Q: The target is bacterial 5-keto-4-deoxy-D-glucarate aldolase: MSETFKQRLKSGEEVLLLITSITTGRTELEDSLALGSYDAIFIDGQHSTFSEERLEQFCSVTEDLGVPTQIRIPHTRLTYMAGRYCDFGLSSVMVPEVMEEASVDEAIEYFYYGTLGRRSWGGASRAGAKHFDTSSDQYRLEYANWWNNFGVLCVQLESVEGVTRARKFAMKEGIDYLAFGPNDLMFNLERHPGYSLKTVKECVLNVADQVKDLGVPLCWAIPTTAENRDEYRELGISVFWEGSQLNE

The starting nanobody, numbered sequentially: QVQLQESGGGLVQAGGSLRLSCAASGRTLRIRSSGWFRQAPGKEREFVAAVSIFFGFTYYADSVKGRFTISRDNAKNTVFLQMNSLKPEDTAVYYCAGANGLKDASDPDSWDYWGKGTQVTVSS

Folding the sequences together gives this model.
Amino acid sequence: MSETFKQRLKSGEEVLLLITSITTGRTELEDSLALGSYDAIFIDGQHSTFSEERLEQFCSVTEDLGVPTQIRIPHTRLTYMAGRYCDFGLSSVMVPEVMEEASVDEAIEYFYYGTLGRRSWGGASRAGAKHFDTSSDQYRLEYANWWNNFGVLCVQLESVEGVTRARKFAMKEGIDYLAFGPNDLMFNLERHPGYSLKTVKECVLNVADQVKDLGVPLCWAIPTTAENRDEYRELGISVFWEGSQLNE
Amino acid sequence: QVQLQESGGGLVQAGGSLRLSCAASGRTLRIRSSGWFRQAPGKEREFVAAVSIFFGFTYYADSVKGRFTISRDNAKNTVFLQMNSLKPEDTAVYYCAGANGLKDASDPDSWDYWGKGTQVTVSS
């Protein structure tokens, strides 16, 4: 049975993320989580303010609630910070605006421990750490192996370069899924009138074809509702965002 | 409204095995951790085993490690406790528990939902 966020992504089952603010309190989170079957909580560090202290506090709450947390980091150039952000209790990172393989390589290097990557060892707030015997001389290796099989790494496609290279990104060991940034992709397509694909829909279909044999799912990184998902499923999308259903 | 219902209890000889089941119904989306406690007459309810969806970890009381196995069938909203190498000291009413989140599996106050219990009796 697929039980973790990473395992459900690998199984090809539909995955749903709850979109919320880093300032949302425990009670509201509990109530929101009760209204849907969410695999993870998503917070946006790119277009919303946050502090590392608030991130650590938020992740402590979500870990107590039994739900992994993903952040979209502020910028592609901060990919080297992925491991640091995970030291505050994150289970997952989305890297925005990925245009080249070097950015994917950097994400893997800083998100995973050896031998897959080179994430630095340390910190008291790492996700899941309280479930390990921290006095064991095997702790470092047991945690690292667990993390490399638990943590979820996503890269976001929002340019003609990203669409063109999507298969190359998906083939790299450690990439769990690809996400579309549809509005920024639309802007980018408008700046590239010579590109062979003219619409976001064409780009989604093209990427789905590029990766169909790799088992790497695709995400529509805009909130959806149960009523409007079918058109995206027909394009090959299986990872969705949803806002809180409280007060609907 | 979450309802938990245990089954599979009974009488078994020492050294034998028994499998308990706990079916959840109602608003089961609120259950992210499942566990088992037990209570012998005149004693406080004690932790036996737990499983958390969050990181896929299982937890066991020292007295049952290596003998008991907790597992979960997510499609059926059912948790199981496989009890092997049973001892007379394992005699108790076994309670299924569920939680929305879990800070300390061994603390009964960390659990939000409880079943009515099923009797396990191990004869010598």

A: All structures and binding outcomes here are model predictions, not experimental measurements.

Q: What does F54G do in the binder's CDR2?

A: The starting design has no reliable pose, so Phe54's contacts are unknown. The variant is more likely to bind, by the model, and becomes the baseline. Gly54 only grazes target Thr4, Gly66, Pro68 and Phe150. Removing the ring may let the loop settle against this surface.

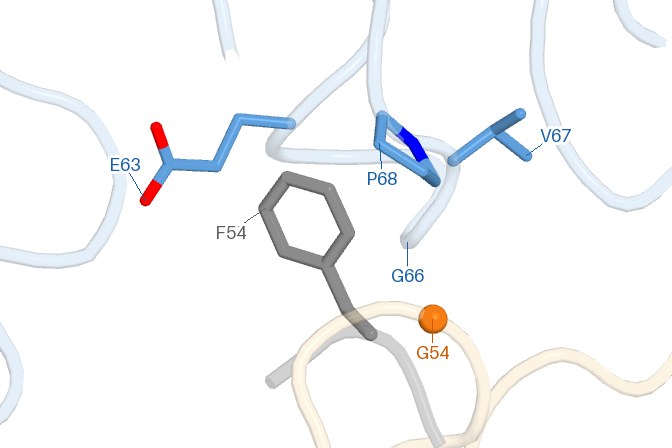
F54G near target Glu63, Gly66, Val67 and Pro68, with the old residue gray, the new orange and the target blue. Each close-up shows one of several predicted models, with close polar atoms joined by dashes; the discussion ignores those that don't recur across predictions.

Q: What about L29I/F55L/Y59I?

A: Binder Leu29 rests on target Ala34, Gly36 and Ser37, and Tyr59 hydrogen-bonds to target His131. Binder Phe55 nestles among target Glu63, Gly66, Val67, Pro68, Trp146 and Phe150. The model finds binding far less likely, so the baseline stays. No dependable pose emerges; losing two aromatic rings is a plausible cause.

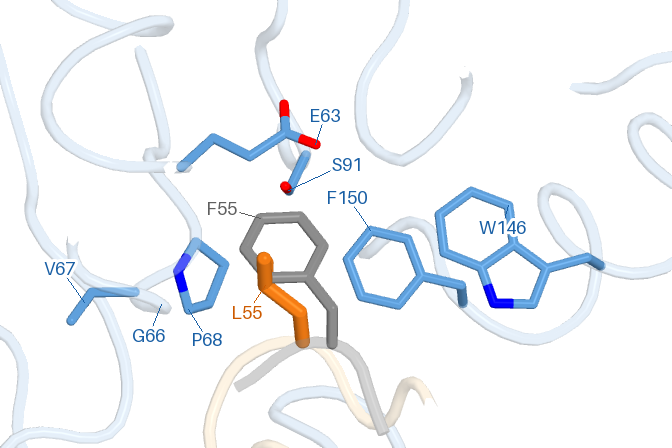
F55L amid target Glu63, Pro68, Trp146 and Phe150.

Q: And R32F/G56V/K103N?

A: In CDR1, Arg32 touches target Leu33 and Val67, hydrogen-bonding to the former's backbone. Gly56 brushes target Ser2 and Thr4, and CDR3's Lys103 grazes target Asp64. This variant is predicted less likely to bind and is dropped. Its placement is uncertain. Phenylalanine cannot supply arginine's hydrogen bond, though any of the substitutions could matter.

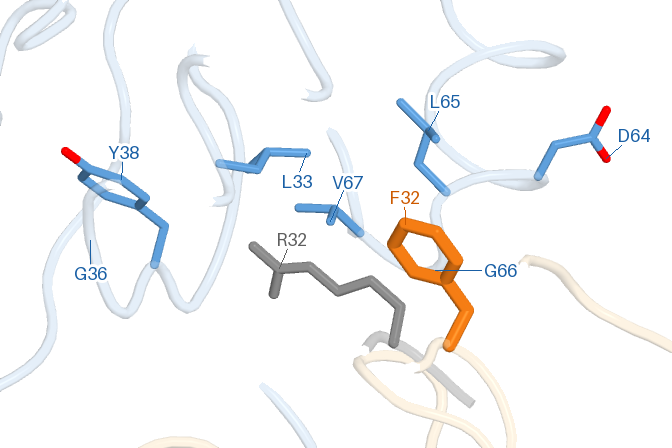
R32F beside target Leu33, Tyr38 and Val67.

Q: How does R32N/F55V fare?

A: It replaces the arginine on target Leu33 and the ring against target Trp146 and Phe150. By the model, it is much less likely to bind than the baseline. No clear pose forms, perhaps because both shorter side chains fail to reach their partners.

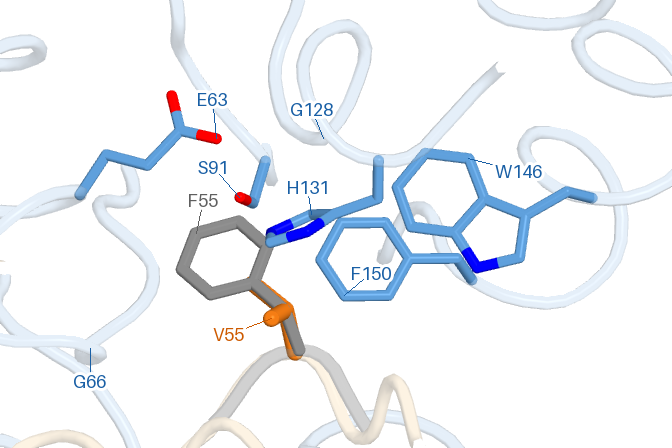
F55V near target Glu63, Gly66, Trp146 and Phe150.

Q: What follows from R32K/S52K/K103D?

A: Besides Arg32 on target Leu33 and Lys103 near target Asp64, this changes CDR2's Ser52, which skims target Ser2. Predicted binding becomes less likely, and the baseline holds. The pose shifts: Lys52 meets target His131, binder Tyr59 loses its packing there, and Lys32 and Asp103 lack stable partners. The new lysine at 52 may displace the tyrosine.

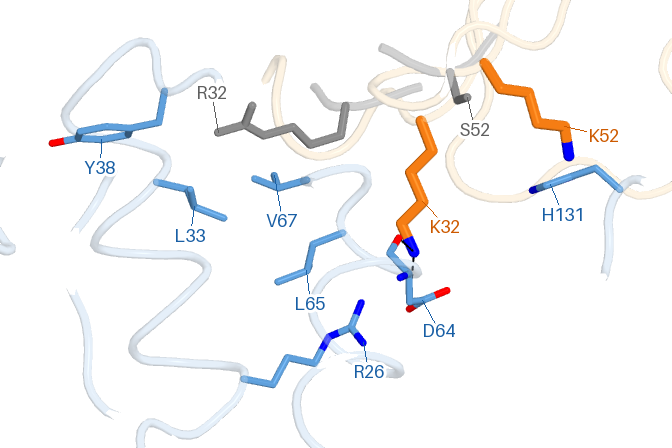
R32K/S52K with target Leu33, Val67 and His131.

Q: What does G101N do alone?

A: Gly101, in CDR3, lightly touches target Arg26, Asp64 and Leu65. The model rates the variant less likely to bind, so glycine stays. Asn101 does hydrogen-bond to target Glu30's backbone, so contacts alone don't explain this. The loop may need glycine's small size or flexibility.

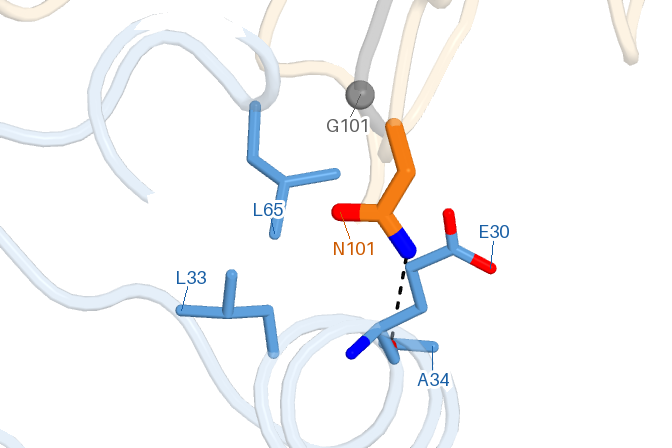
G101N near target Glu30, Leu33 and Leu65, with the old binder laid onto the new pose.

Q: And F55M/N100S/G101S?

A: Phe55 occupies the patch around target Pro68, while Asn100 grazes target Glu30 and Leu65 alongside binder Gly101. Binding is less likely than for the baseline, by the model. No trustworthy pose results. Flexible methionine may replace a flat ring poorly, but the CDR3 substitutions could contribute.

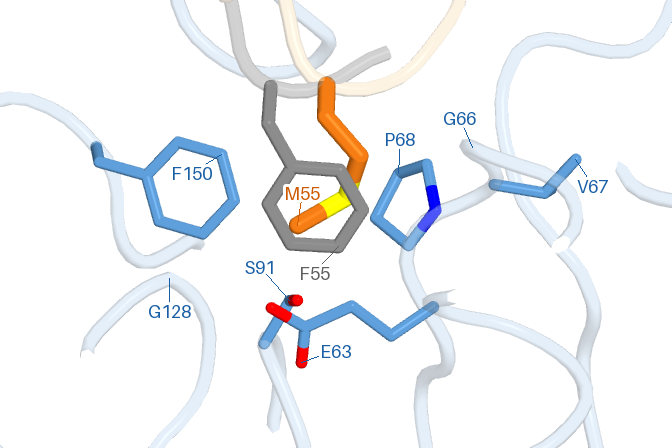
F55M among target Glu63, Val67, Pro68 and Phe150.

Q: What happens with F57G?

A: CDR2's Phe57 lies against target Gly128, His131, Phe132 and Trp146. The model makes this variant far less likely to bind, and it is discarded. It cannot be placed reliably. As a lone substitution, it suggests that the ring's packing against this aromatic cluster anchors the interface.

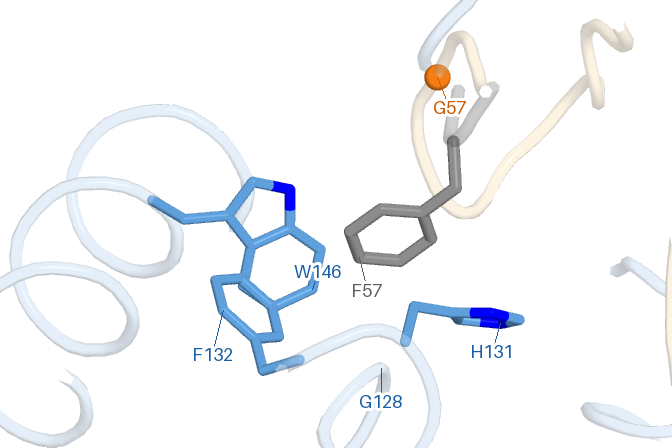
F57G beside target Gly128, His131, Phe132 and Trp146.

Q: What about R27K/I53W?

A: CDR1's Arg27 has no persistent contact, and CDR2's Ile53 brushes target Ser2, Glu3 and Gly66. The pair is more likely to bind, by the model, and joins the baseline. Lys27 remains unengaged, while Trp53 rests on target Met1. Binder Arg32 gains packing with target Gly66, Phe55 a backbone hydrogen bond to target Trp146, and framework Lys76 a salt bridge with target Glu3. Tryptophan's broad ring may reseat the loop, though this step doesn't isolate it.

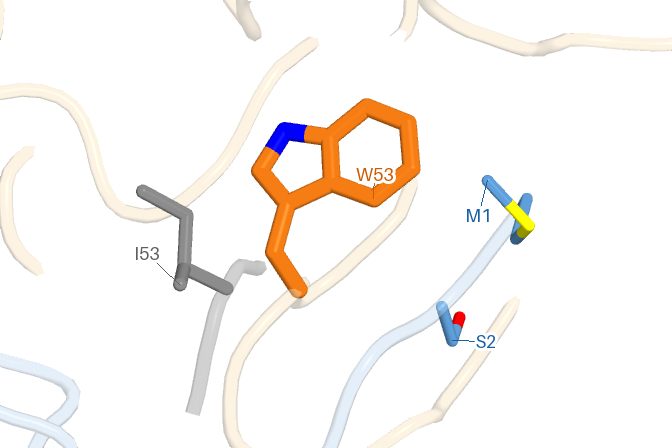
I53W beside target Met1 and Ser2.

Q: How does R32N/G56D compare?

A: Arg32 now contacts target Leu33, Gly66 and Val67, and Gly56 skims target Thr4. The predicted likelihood of binding falls sharply, so neither substitution stays. Asn32 hydrogen-bonds to target Leu65's backbone, and Asp56 meets target Thr4. Binder Arg30 gains target Leu33 but loses its salt bridge to target Asp31, while Leu29 leaves target Gly36 and Ser37. This CDR1 rearrangement may outweigh the new contacts.

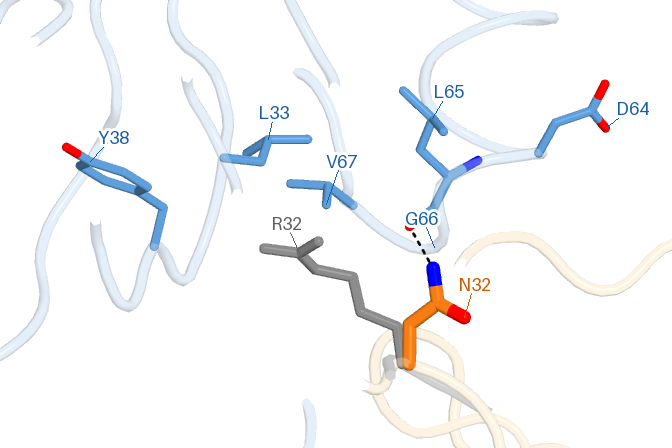
R32N near target Leu33, Leu65, Gly66 and Val67.

Q: And F57N/N100Y/G101N?

A: Phe57 sits in the target's aromatic cluster, Asn100 leans on target Leu65, and Gly101 shares a backbone-to-backbone hydrogen bond with target Asp64. Against the baseline, the model finds this far less likely to bind. No settled pose appears. Changes at 57 and 101 each hurt alone, so both probably contribute.

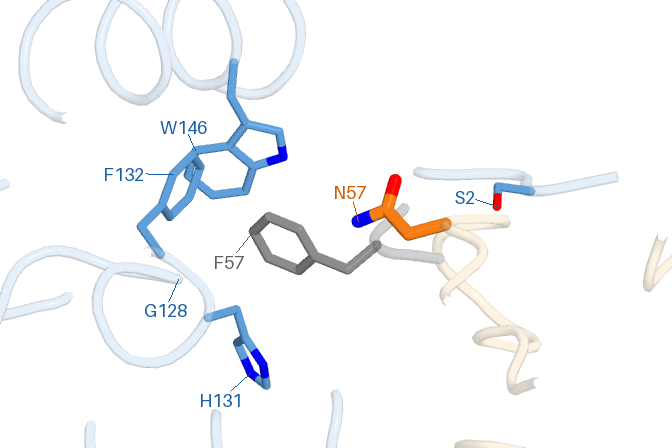
F57N near target His131, Phe132 and Trp146, with the variant laid onto the earlier pose.

Q: What does L29Y/I31L do in CDR1?

A: Leu29 covers target Ala34, Gly36 and Ser37, while Ile31 has no steady partner. Binding becomes much less likely, by the model, leaving the baseline unchanged. The pose is unresolved; tyrosine may be too bulky against those small residues.

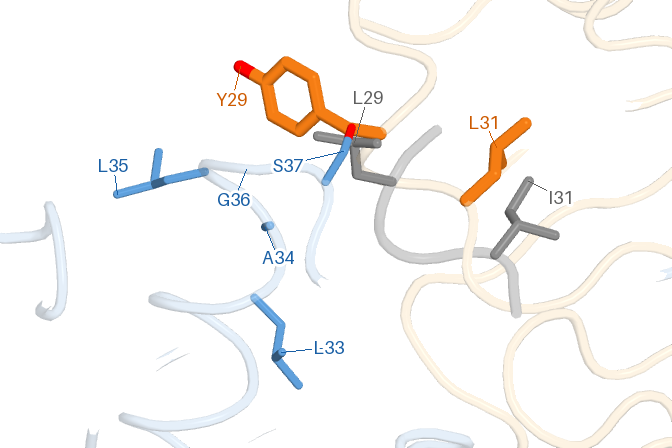
L29Y/I31L beside target Ala34, Gly36 and Ser37.

Q: What about I31L/S52D/S106V?

A: None of binder Ile31, Ser52 or CDR3's Ser106 consistently touches the target. The model judges this variant more likely to bind, and it becomes the baseline. Asp52 contacts and hydrogen-bonds to target His131, while Leu31 and Val106 stay unengaged. Binder Arg30 and Arg32 gain hydrogen bonds to target Tyr38's backbone, and Leu102's backbone bonds to target Lys130. Binder Leu29 loses target Gly36 and Ser37, and Arg30 its bridge to target Asp31.

A short carboxylate plausibly suits histidine, though the credit cannot be separated. Leu31's acceptability here also points toward L29Y as the previous step's problem.

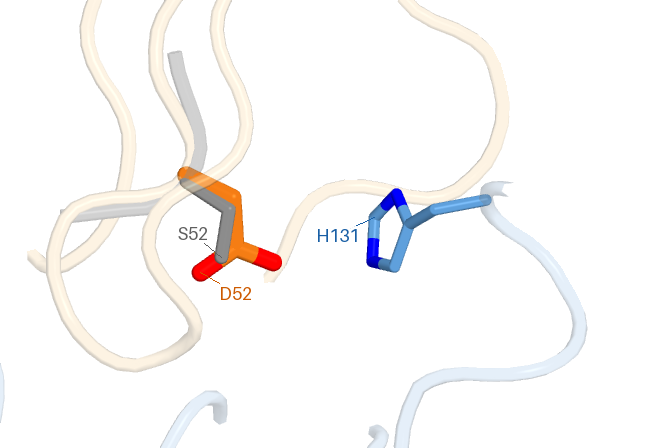
S52D beside target His131.

Q: How does R30S/F57R/Y59P turn out?

A: Arg30 engages target Ser37 and Tyr38 and forms a salt bridge with target Asp39. Phe57 lies on target His131, Phe132 and Trp146, and Tyr59 hydrogen-bonds to that histidine. The variant is predicted far less likely to bind and is dropped. Arg57 keeps the ring's partners and bonds to target His131's backbone, but Ser30 merely grazes target Ala34, and Pro59 disengages. Binder Asp52 loses its packing and Lys76 its salt bridge, although Asn74 gains a hydrogen bond to target Glu3. The lost polar pairings may explain the decline.

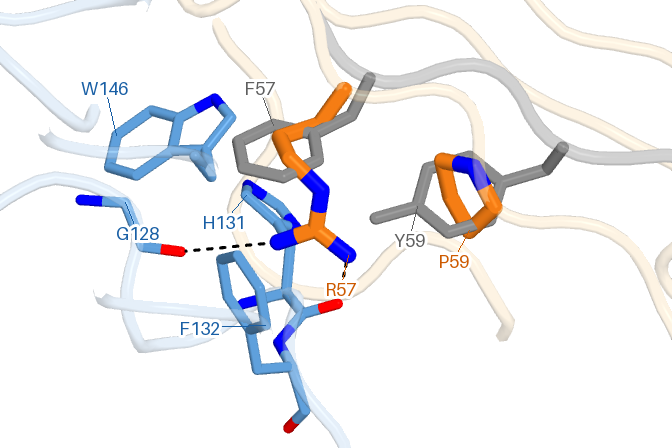
F57R/Y59P with target His131, Phe132 and Trp146.

Q: And G54Y/F57I?

A: Gly54 skims target Thr4, Gly66 and Phe150, while Phe57 holds the aromatic cluster. By the model, binding is far less likely, so the baseline stands. No convincing pose remains. Restoring bulk at 54 and removing the ring at 57 probably both hurt, as the single substitutions there suggest.

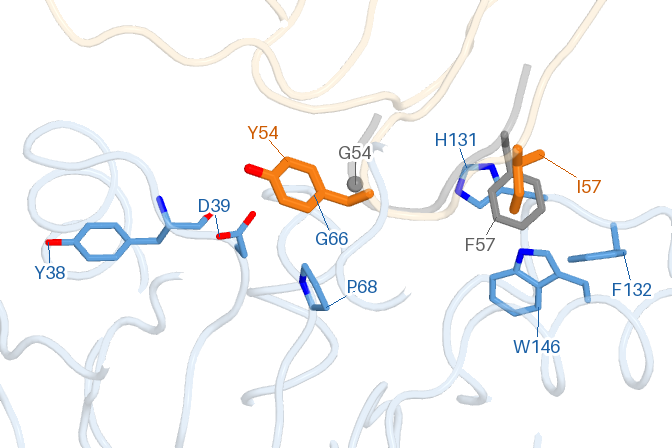
G54Y/F57I near target Gly66, Pro68, His131, Phe132 and Trp146.

Q: Which design is best overall?

A: The one carrying R27K/I31L/S52D/I53W/F54G/S106V. By the model, it is far more likely to bind than the start, with moderate confidence in its interface.

Its sequence: QVQLQESGGGLVQAGGSLRLSCAASGKTLRLRSSGWFRQAPGKEREFVAAVDWGFGFTYYADSVKGRFTISRDNAKNTVFLQMNSLKPEDTAVYYCAGANGLKDAVDPDSWDYWGKGTQVTVSS

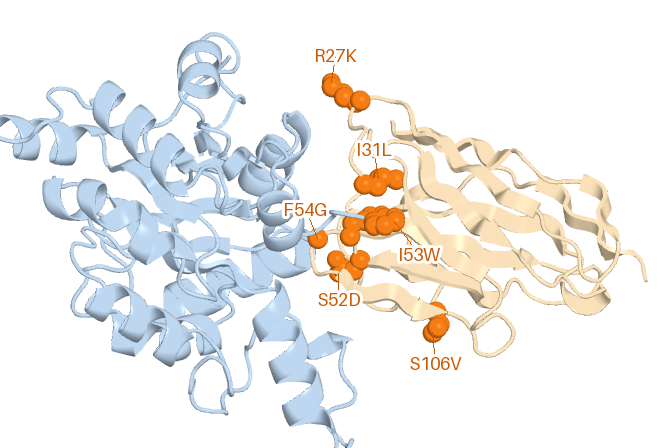
The final complex, with the target pale blue, the binder pale orange and side chains differing from the start as orange spheres.

Q: What does this target want from a binder?

A: The predictions favor an aromatic CDR2: Phe55 against target Pro68, Trp146 and Phe150, and Phe57 against target His131, Phe132 and Trp146. Beside them belong a tiny Gly54 and perhaps a broad Trp53, which ends up on target Glu3.

Around that core they favor polar partners: Asp52 and Tyr59 for target His131, long arginines at 30 and 32 for target Tyr38's backbone, and positive charges from Arg30 for target Asp39 and from framework Arg72 and Lys76 for target Glu3.

They disfavor bulk at binder position 54, removing the ring at 57 and replacing Gly101. On evidence from combined substitutions only, they also discourage replacing binder Leu29, Arg30, Arg32, Phe55 or Tyr59.